# Changing an antibody against a MucR family regulator

The target is a MucR family transcriptional regulator from Rhodobacterales, possibly a single domain of it.

Target sequence: MSGTGAGDGSGRGLRPRPAVPVETSVTPDYIICLETGRKLVLLRRHLRERLNLTPEEYRRKWGLPPEYPMAAPNYARKRAQIYP

Starting antibody Fv, numbered sequentially along each chain: VH: EVQLQQSGAELVRPGASVKLSCTASGFTFTNSVTHWVKQRPEQGLEWIGRIYPLLGDIRYAPKFQDKATITADTSSNTAYLQLSSLTSEDTAVYYCTRGRITSRQGVDYWGQGTTLTVSS VL: DIQMTQTTSSLSASLGDRVTISCRASQDVSDYLNWYQQKPDGTVKLLIYYINRLYSGVPSRFSGSGSGTDYSLTISNLEQEDIATYFCQQLGSYPYTFGGGTKVEIK

Here is the predicted structure of the unmutated complex.
């Protein structure tokens, strides 16, 4: 999937079509990569290893806010409790 | 429809604590962040902090680190702002706001505000 | 902390005027810049997000522009209901600071 769009969630400008609707890509137990459609616990690792994208590049590509998580919420919560 | 219903006006004495509430409806509370904002007439708007309930992640502005405690109760879709050791500087209107996590809109809805008066 | 500066705290304009409100950031905010309208009764609404995106339901006479550290909100045809105070906010890095506000009045 080409990442040539420079849009946001409002639909400004051309944007490549995400693998799932952005609104459904975050669940408590997994995040669905908008590039690949894969269900993941660790999105940051997937972006780096499979796509060579930083979190900021990914958020910019898909029109995402800085608060968009890079790990599944339940995993991130457990990790924060262990490694403050 | 999206609503953020804030608790009523408070009149409190210096040195006390107060807990303000913000109840969400019309959207999935856990799929958003809740911010708190302070407004005094001549001081403008100050961001206090925010909570992302699904992550259990809380962030504070440095100025409010020792003044404010932000919590949430996901069973009642309610965020709270507790302010301790109140002084006249805490007299203000306090807003809760909805922050989006899947849209660049960011902070896109504001509660009606709660007036806190600390009698000095 | 990123300082957000609105140097004009108050302005008066006539109905139908074009009004421009400025906001400057002390450093880059990665385009996460919002504009809010606060009515005299205290009601606050989002007008513009991500520099120049119009929020749903906001009249098209409102527009945003800017790049780097300099941003503007423009009202192309001032109407009575536009009497309000306008704030910018950066959402690029914690703490998510606001400008000091610009109050718009009809003269």
């Amino acid at each position: 999937m080409s990442g040539t769009g420079a849009g946001d969630g409002s639909g400004r400008g051309l944007r490549p079509r995400p693998a799932v609707p952005v609104e459904t890509s975050v669940t408590p137990d997994y995040i669905i990569c908008l590039e690949t459609g894969r269900k993941l616990v660790l999105l940051r690792r997937h972006l780096r290893e499979r796509l060579n994208l930083t979190p900021e590049e990914y958020r910019r590509k898909w029109g995402l806010p800085p608060e968009y998580p890079m790990a599944a919420p339940n995993y991130a919560r457990k990790r924060a409790q262990i490694y403050p | 429809e999206v609503q953020l219903q804030q608790s009523g006006a408070e009149l409190v004495r210096p040195g006390a604590s107060v807990k303000l509430s913000c109840t969400a409806s019309g959207f999935t509370f856990t799929n958003s962040v809740t911010h708190w904002v302070k407004q005094r007439p001549e001081q403008g708007l100050e961001w206090i902090g925010r909570i992302y309930p699904l992550l259990g992640d809380i962030r504070y502005a440095p100025k409010f680190q020792d003044k404010a405690t932000i919590t949430a109760d996901t069973s009642s879709n309610t965020a709270y702002l507790q302010l301790s050791s109140l002084t006249s500087e805490d007299t203000a209107v306090y807003y809760c706001t909805r922050g989006r996590i899947t849209s660049r809109q960011g902070v896109d809805y504001w509660g009606q505000g709660t007036t806190l008066t600390v009698s000095s | 902390d990123i300082q957000m500066t609105q140097t004009t705290s108050s302005l008066s304009a006539s109905l139908g005027d074009r009004v421009t409100i400025s906001c400057r950031a002390s450093q880059d905010v990665s385009d996460y810049l919002n504009w809010y309208q606060q009515k005299p009764d205290g009601t606050v609404k989002l007008l513009i997000y991500y520099i120049n995106r119009l929020y749903s339901g906001v009249p098209s006479r409102f527009s945003g522009s800017g790049s780097g550290t300099d941003y503007s909100l423009t009202i192309s045809n001032l109407e009575q209901e536009d009497i309000a105070t306008y704030f910018c906010q950066q959402l690029g890095s914690y703490p998510y600071t606001f400008g000091g506000g610009t109050k718009v009045e009809i003269k």

Every structure and effect described here is computed, and none comes from a binding measurement.

## Heavy Leu55→Asp and Ser103→Gly

With heavy Leu55→Asp and Ser103→Gly, predicted affinity is much higher. Asp55 packs against target Pro73 as the leucine did, and Gly103, like the serine, only grazes target Pro65. Elsewhere, heavy Val33, Tyr52 and Thr102 gain packing on target Glu67, Pro73 and Glu23, respectively, while heavy Arg104 loses a hydrogen bond to the backbone of target Arg60. The loops may settle more closely, though neither change can be credited alone. This mutant becomes the parent sequence.

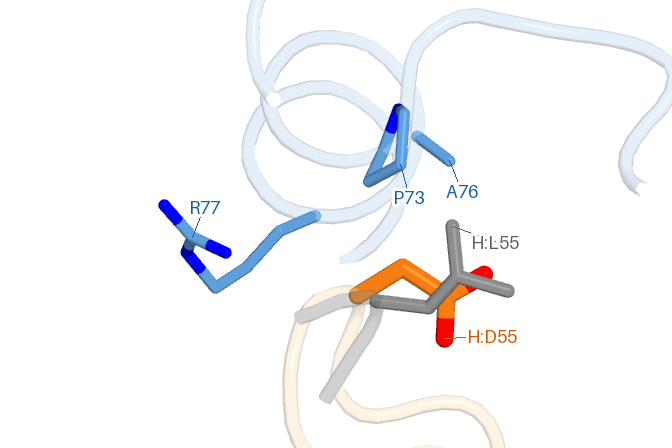
Heavy Leu55→Asp beside target Pro73, Ala76 and Arg77, with the old side chain gray, the new one orange and the target's residues blue. Throughout, dashed lines are the polar contacts of just the one model drawn; some don't hold up in repeat predictions, and the text doesn't count them.

## Heavy Arg104→Tyr and light Arg53→Met

The mutant combining heavy Arg104→Tyr and light Arg53→Met ranks lower. Tyr104 gives up the arginine's hydrogen bond to the backbone of target Gly63 and lies against target Val22, Trp62 and Gly63. Met53 reaches target Gly11 and Arg12, where the arginine had no stable partner. The added packing does not explain the decline, and both changes are dropped.

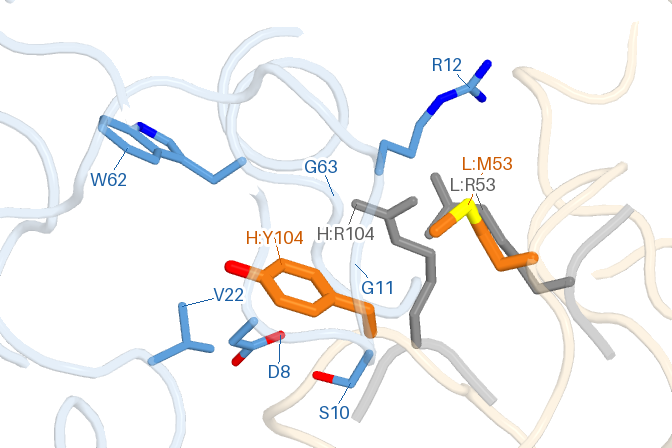
Heavy Arg104→Tyr and light Arg53→Met, with target residues including Gly11, Arg12, Val22, Trp62 and Gly63.

## Light Ser30→Asp

Light Ser30→Asp gives a poorer predicted binder. The serine only brushed target Arg60, whereas the aspartate forms a salt bridge with it. However, light Tyr94 stops packing on target Glu67. The new charge pair may be worth less than that lost contact, and the serine stays.

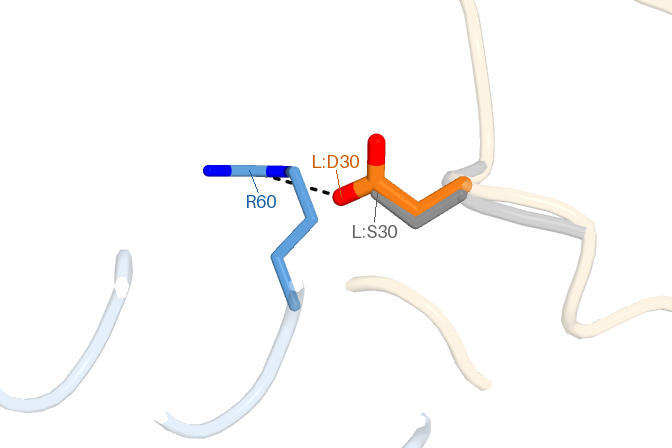
Light Ser30→Asp near target Arg60, with the old binder laid onto the new pose.

## Heavy Leu54→Asn and Ile101→Val

The modelled interaction gets weaker with heavy Leu54→Asn and Ile101→Val. Leu54 packed on target Pro28 and Pro73 and made a backbone hydrogen bond to target Arg77. Asn54 keeps only Pro73, hydrogen-bonding to its backbone. Val101 packs on target Pro69, which the isoleucine skimmed.

The pose also shifts: the light chain gains polar contacts with target Arg12 and Arg15, while heavy Tyr52 and Asp55 leave target Pro73. Losing the fit around the prolines plausibly outweighs the gains. Neither change is kept.

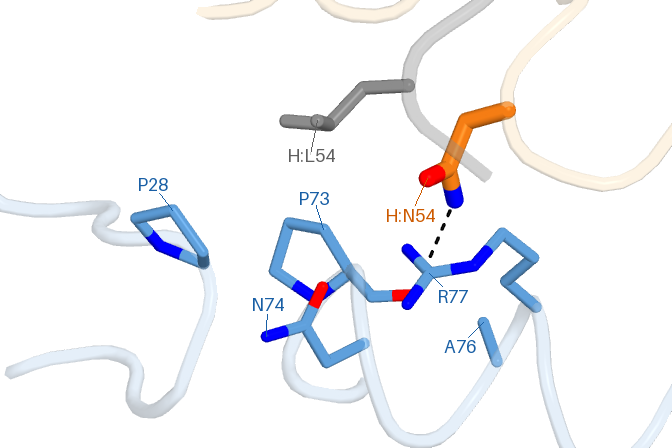
Heavy Leu54→Asn among target Pro28, Pro73, Asn74, Ala76 and Arg77.

## Heavy Ile101→Glu and light Arg53→Asn

Heavy Ile101→Glu with light Arg53→Asn comes out far behind in the prediction. No reliable pose emerges, so the new contacts are unknown. Arg53 had no lasting contact, but Ile101 sat near target Val26, Pro65, Glu67, Tyr68 and Pro69. A carboxylate among these largely nonpolar residues, and beside another acid, is the likelier problem. The parent sequence stands.

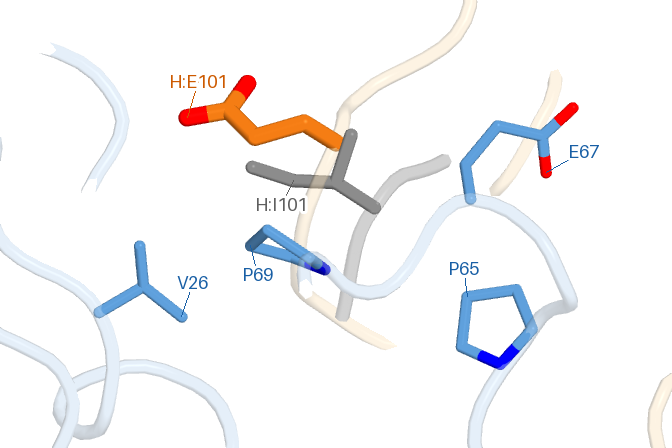
Heavy Ile101→Glu with target Val26, Pro65, Glu67 and Pro69.

## Heavy Arg50→Phe and Leu54→Phe

Predicted affinity is much lower for heavy Arg50→Phe with Leu54→Phe, and the complex cannot be modelled with confidence. Phenylalanine cannot replace the salt bridge from Arg50 to target Glu67, and its rigid ring may not fit where Leu54 met target Pro28 and Pro73. Either could be responsible, and both are discarded.

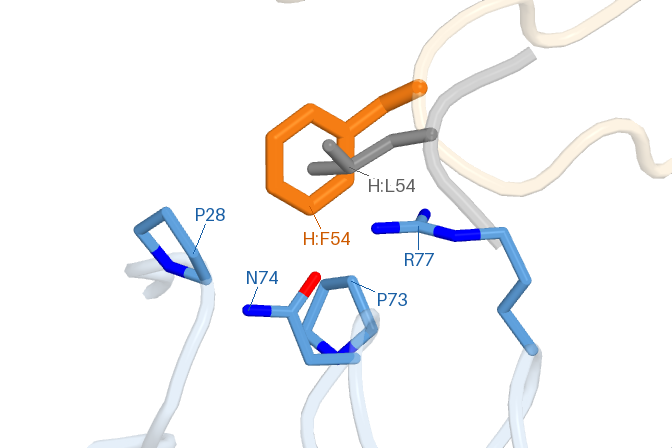
Heavy Leu54→Phe with target Pro28, Pro73, Asn74 and Arg77.

## Heavy Arg50→Ser

On its own, heavy Arg50→Ser ranks lower. The short, neutral serine hardly reaches target Glu67, so the salt bridge disappears. Heavy Tyr52 also moves from target Pro73 to Pro69, and light Tyr32 loses its packing on target Pro65. Together with the phenylalanine mutant, this suggests that the position needs a long, positively charged side chain. Arg50 is retained.

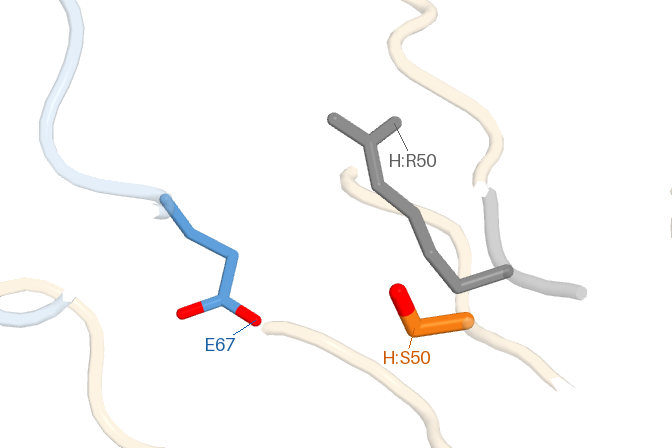
Heavy Arg50→Ser next to target Glu67.

## Heavy Thr102→Tyr

Heavy Thr102→Tyr comes out behind in the prediction. Tyrosine keeps the threonine's packing on target Val22, Glu23 and Tyr68, adds Val26, and hydrogen-bonds to the backbones of Glu23 and Val26. Meanwhile, heavy Tyr52 trades target Pro73 for Pro69, and heavy Arg104 switches its backbone partner from target Gly63 to Arg60. Accommodating the ring may disturb the neighbouring contacts, so richer local bonding need not help overall. Threonine remains.

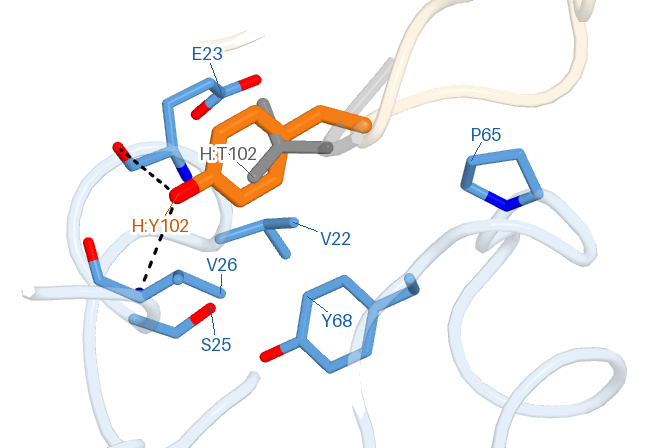
Heavy Thr102→Tyr with target Val22, Glu23, Ser25, Val26, Pro65 and Tyr68.

## Heavy Arg104→Pro

Heavy Arg104→Pro makes a better predicted binder. The arginine packed on target Gly63 and hydrogen-bonded to its backbone, while proline makes only glancing contact with target Gly63 and Pro65. These contacts do not account for the gain. Proline restricts the backbone and may hold CDR-H3 in a suitable shape, which the earlier tyrosine would not do. This mutant is the new parent sequence.

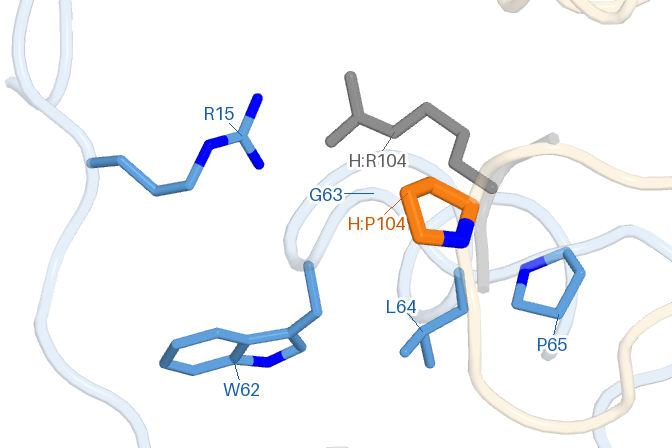
Heavy Arg104→Pro with target Arg15, Trp62, Gly63, Leu64 and Pro65.

## Light Asp31→Ser and Tyr96→Asn

For light Asp31→Ser with Tyr96→Asn, predicted affinity is lower. Ser31 loses the aspartate's salt bridge to target Arg60. Asn96 scarcely reaches target Glu67, which the tyrosine both packed on and hydrogen-bonded to. The salt bridge between heavy Arg50 and that glutamate goes too, suggesting that its partners support one another. The cost cannot be divided between the changes, and neither is carried forward.

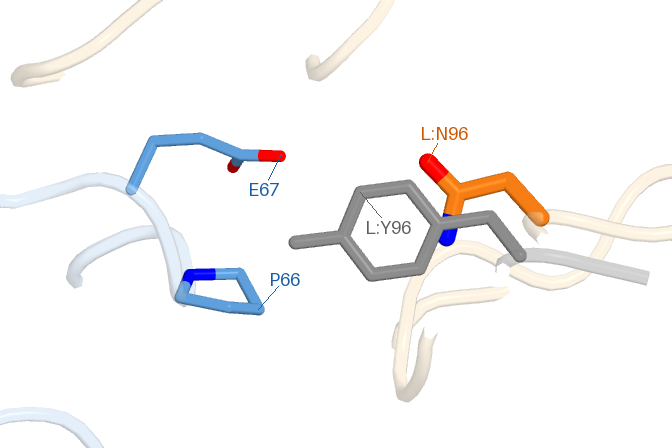
Light Tyr96→Asn near target Pro66 and Glu67.

## Heavy Ile101→Tyr and light Ser30→Lys

Pairing heavy Ile101→Tyr with light Ser30→Lys makes the modelled interaction much weaker and leaves the pose uncertain. In the current parent sequence, Ile101 packs on target Glu67 and Pro69, and Ser30 hydrogen-bonds to target Glu56. Tyrosine may be too bulky for its site, and lysine puts a positive charge near target Arg60. Both are rejected.

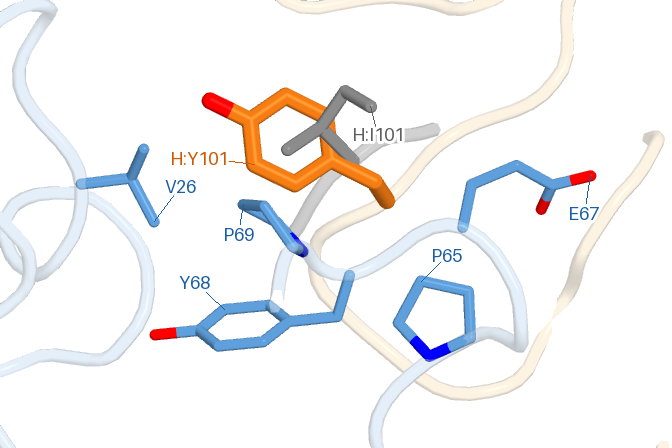
Heavy Ile101→Tyr with target Val26, Pro65, Glu67, Tyr68 and Pro69.

## Heavy Gly106→Ile and light Tyr50→Asp

The mutant with heavy Gly106→Ile and light Tyr50→Asp ranks far lower, with no trustworthy placement on the target. Gly106 only grazed target Pro65, and Tyr50 did the same with target Arg60, so lost contacts explain little. A branched side chain might crowd the loop or exclude a backbone shape open to glycine. The parent sequence is unchanged.

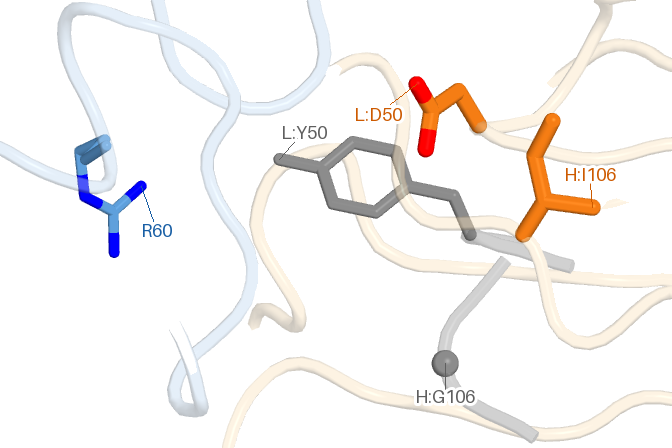
Light Tyr50→Asp and heavy Gly106→Ile, shown with target Arg60.

## Heavy Arg100→Phe and Gly103→Phe

Heavy Arg100→Phe plus Gly103→Phe yields a much poorer predicted binder, whose contacts cannot be assigned reliably. Both original residues sat at the edge of target Pro65, with Arg100 also near target Glu67. Two large rings may overcrowd CDR-H3 here, or the loop may need glycine's flexibility. Neither is adopted.

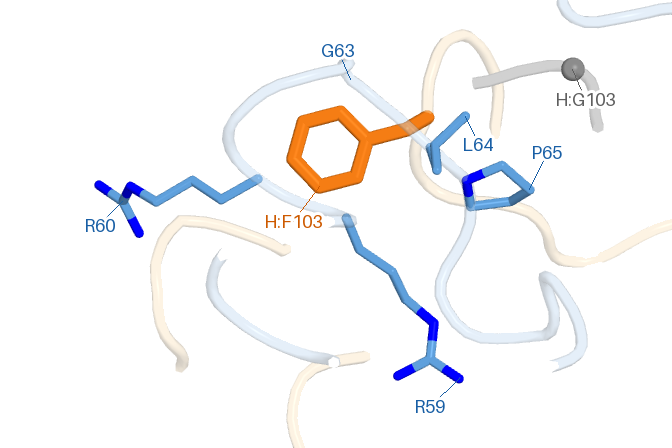
Heavy Gly103→Phe, with the mutant laid onto the earlier design's pose beside target Arg59, Arg60, Gly63, Leu64 and Pro65.

## Light Asp28→Trp and Tyr32→Ala

Light Asp28→Trp with Tyr32→Ala falls far behind in the prediction. Trp28 removes a like-charge pairing with target Glu56 but only brushes target Arg60. Tyr32 hydrogen-bonded to the backbone of target Leu64 and packed on Leu64, Pro65 and Pro66, and alanine keeps none of this. Aromatic rings sit well against prolines, so losing the tyrosine is probably the main cost, though it is not tested alone. Both changes are set aside.

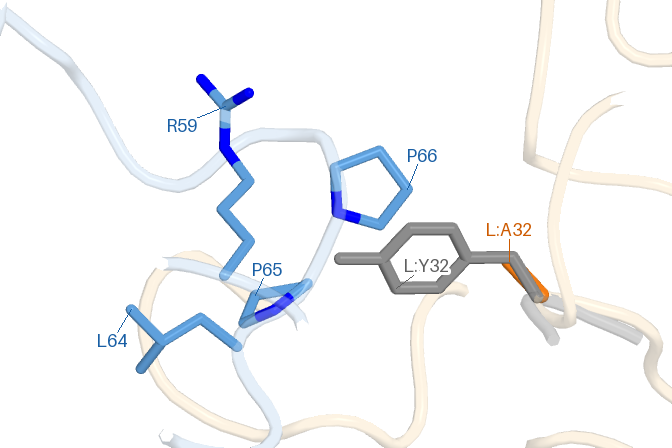
Light Tyr32→Ala with target Arg59, Leu64, Pro65 and Pro66.

## Heavy Val33→Tyr and Gly106→Met

With heavy Val33→Tyr and Gly106→Met, the modelled interaction gets much weaker, and no dependable pose is found. Val33 packed on target Glu67, where a tyrosine could crowd the glutamate's other partners. Methionine, like the earlier isoleucine, also adds bulk at position 106, near target Pro65. Valine and glycine both stay.

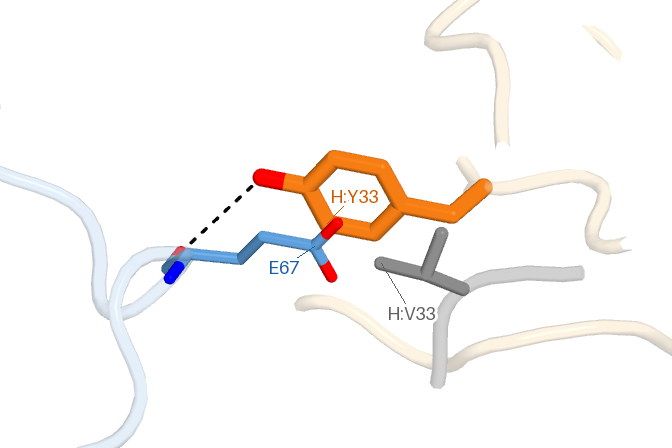
Heavy Val33→Tyr beside target Glu67.

## Heavy Thr34→Tyr and Arg100→Asp

Heavy Thr34→Tyr with Arg100→Asp comes out ahead in the prediction. Neither residue at position 34 holds a contact with the target. Asp100 grazes target Pro65 but no longer Glu67, and light Tyr32 stops packing on target Leu64. The contacts offer no explanation, although an effect on loop support or overall charge is possible. Both changes join the parent sequence.

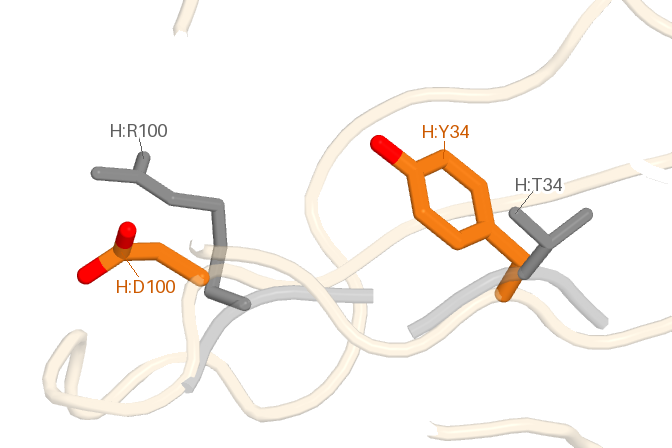
Heavy Arg100→Asp and Thr34→Tyr, with no target residue close enough to be drawn.

## The resulting design

The best design carries heavy Thr34→Tyr, Leu55→Asp, Arg100→Asp, Ser103→Gly and Arg104→Pro, with the original light chain. Its interface is confidently modelled, and its predicted affinity is much higher than that of the starting antibody.

Final sequence: VH: EVQLQQSGAELVRPGASVKLSCTASGFTFTNSVYHWVKQRPEQGLEWIGRIYPLDGDIRYAPKFQDKATITADTSSNTAYLQLSSLTSEDTAVYYCTRGDITGPQGVDYWGQGTTLTVSS VL: DIQMTQTTSSLSASLGDRVTISCRASQDVSDYLNWYQQKPDGTVKLLIYYINRLYSGVPSRFSGSGSGTDYSLTISNLEQEDIATYFCQQLGSYPYTFGGGTKVEIK

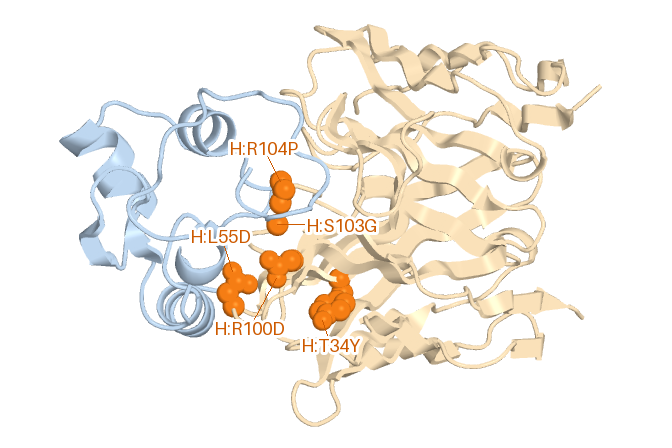
The whole final complex, with the target pale blue, the binder pale orange and side chains that differ from the start as orange spheres.

## What this target wants from a binder

The predictions favor surrounding target Glu67 with a positive charge from heavy Arg50, hydrogen bonds from light Tyr94 and Tyr96, and compact packing from heavy Val33 and Ile101. They also favor covering the target's prolines with aromatic or aliphatic side chains: light Tyr32 on Pro65 and Pro66, heavy Tyr52 on Pro73, and heavy Leu54 on Pro28 and Pro73. Heavy Thr102 suits the patch around target Val22 and Tyr68, while light Ser30 and Asp31 supply polar partners for target Glu56 and Arg60.

In CDR-H3, the preferred pattern is glycine at 103 and 106 and proline at 104, though only the proline is tested alone. The predictions argue against stripping partners from target Glu67 or Pro65, and against adding large rings to this loop. An extra salt bridge or hydrogen bond is not favored when it comes at the expense of the surrounding fit.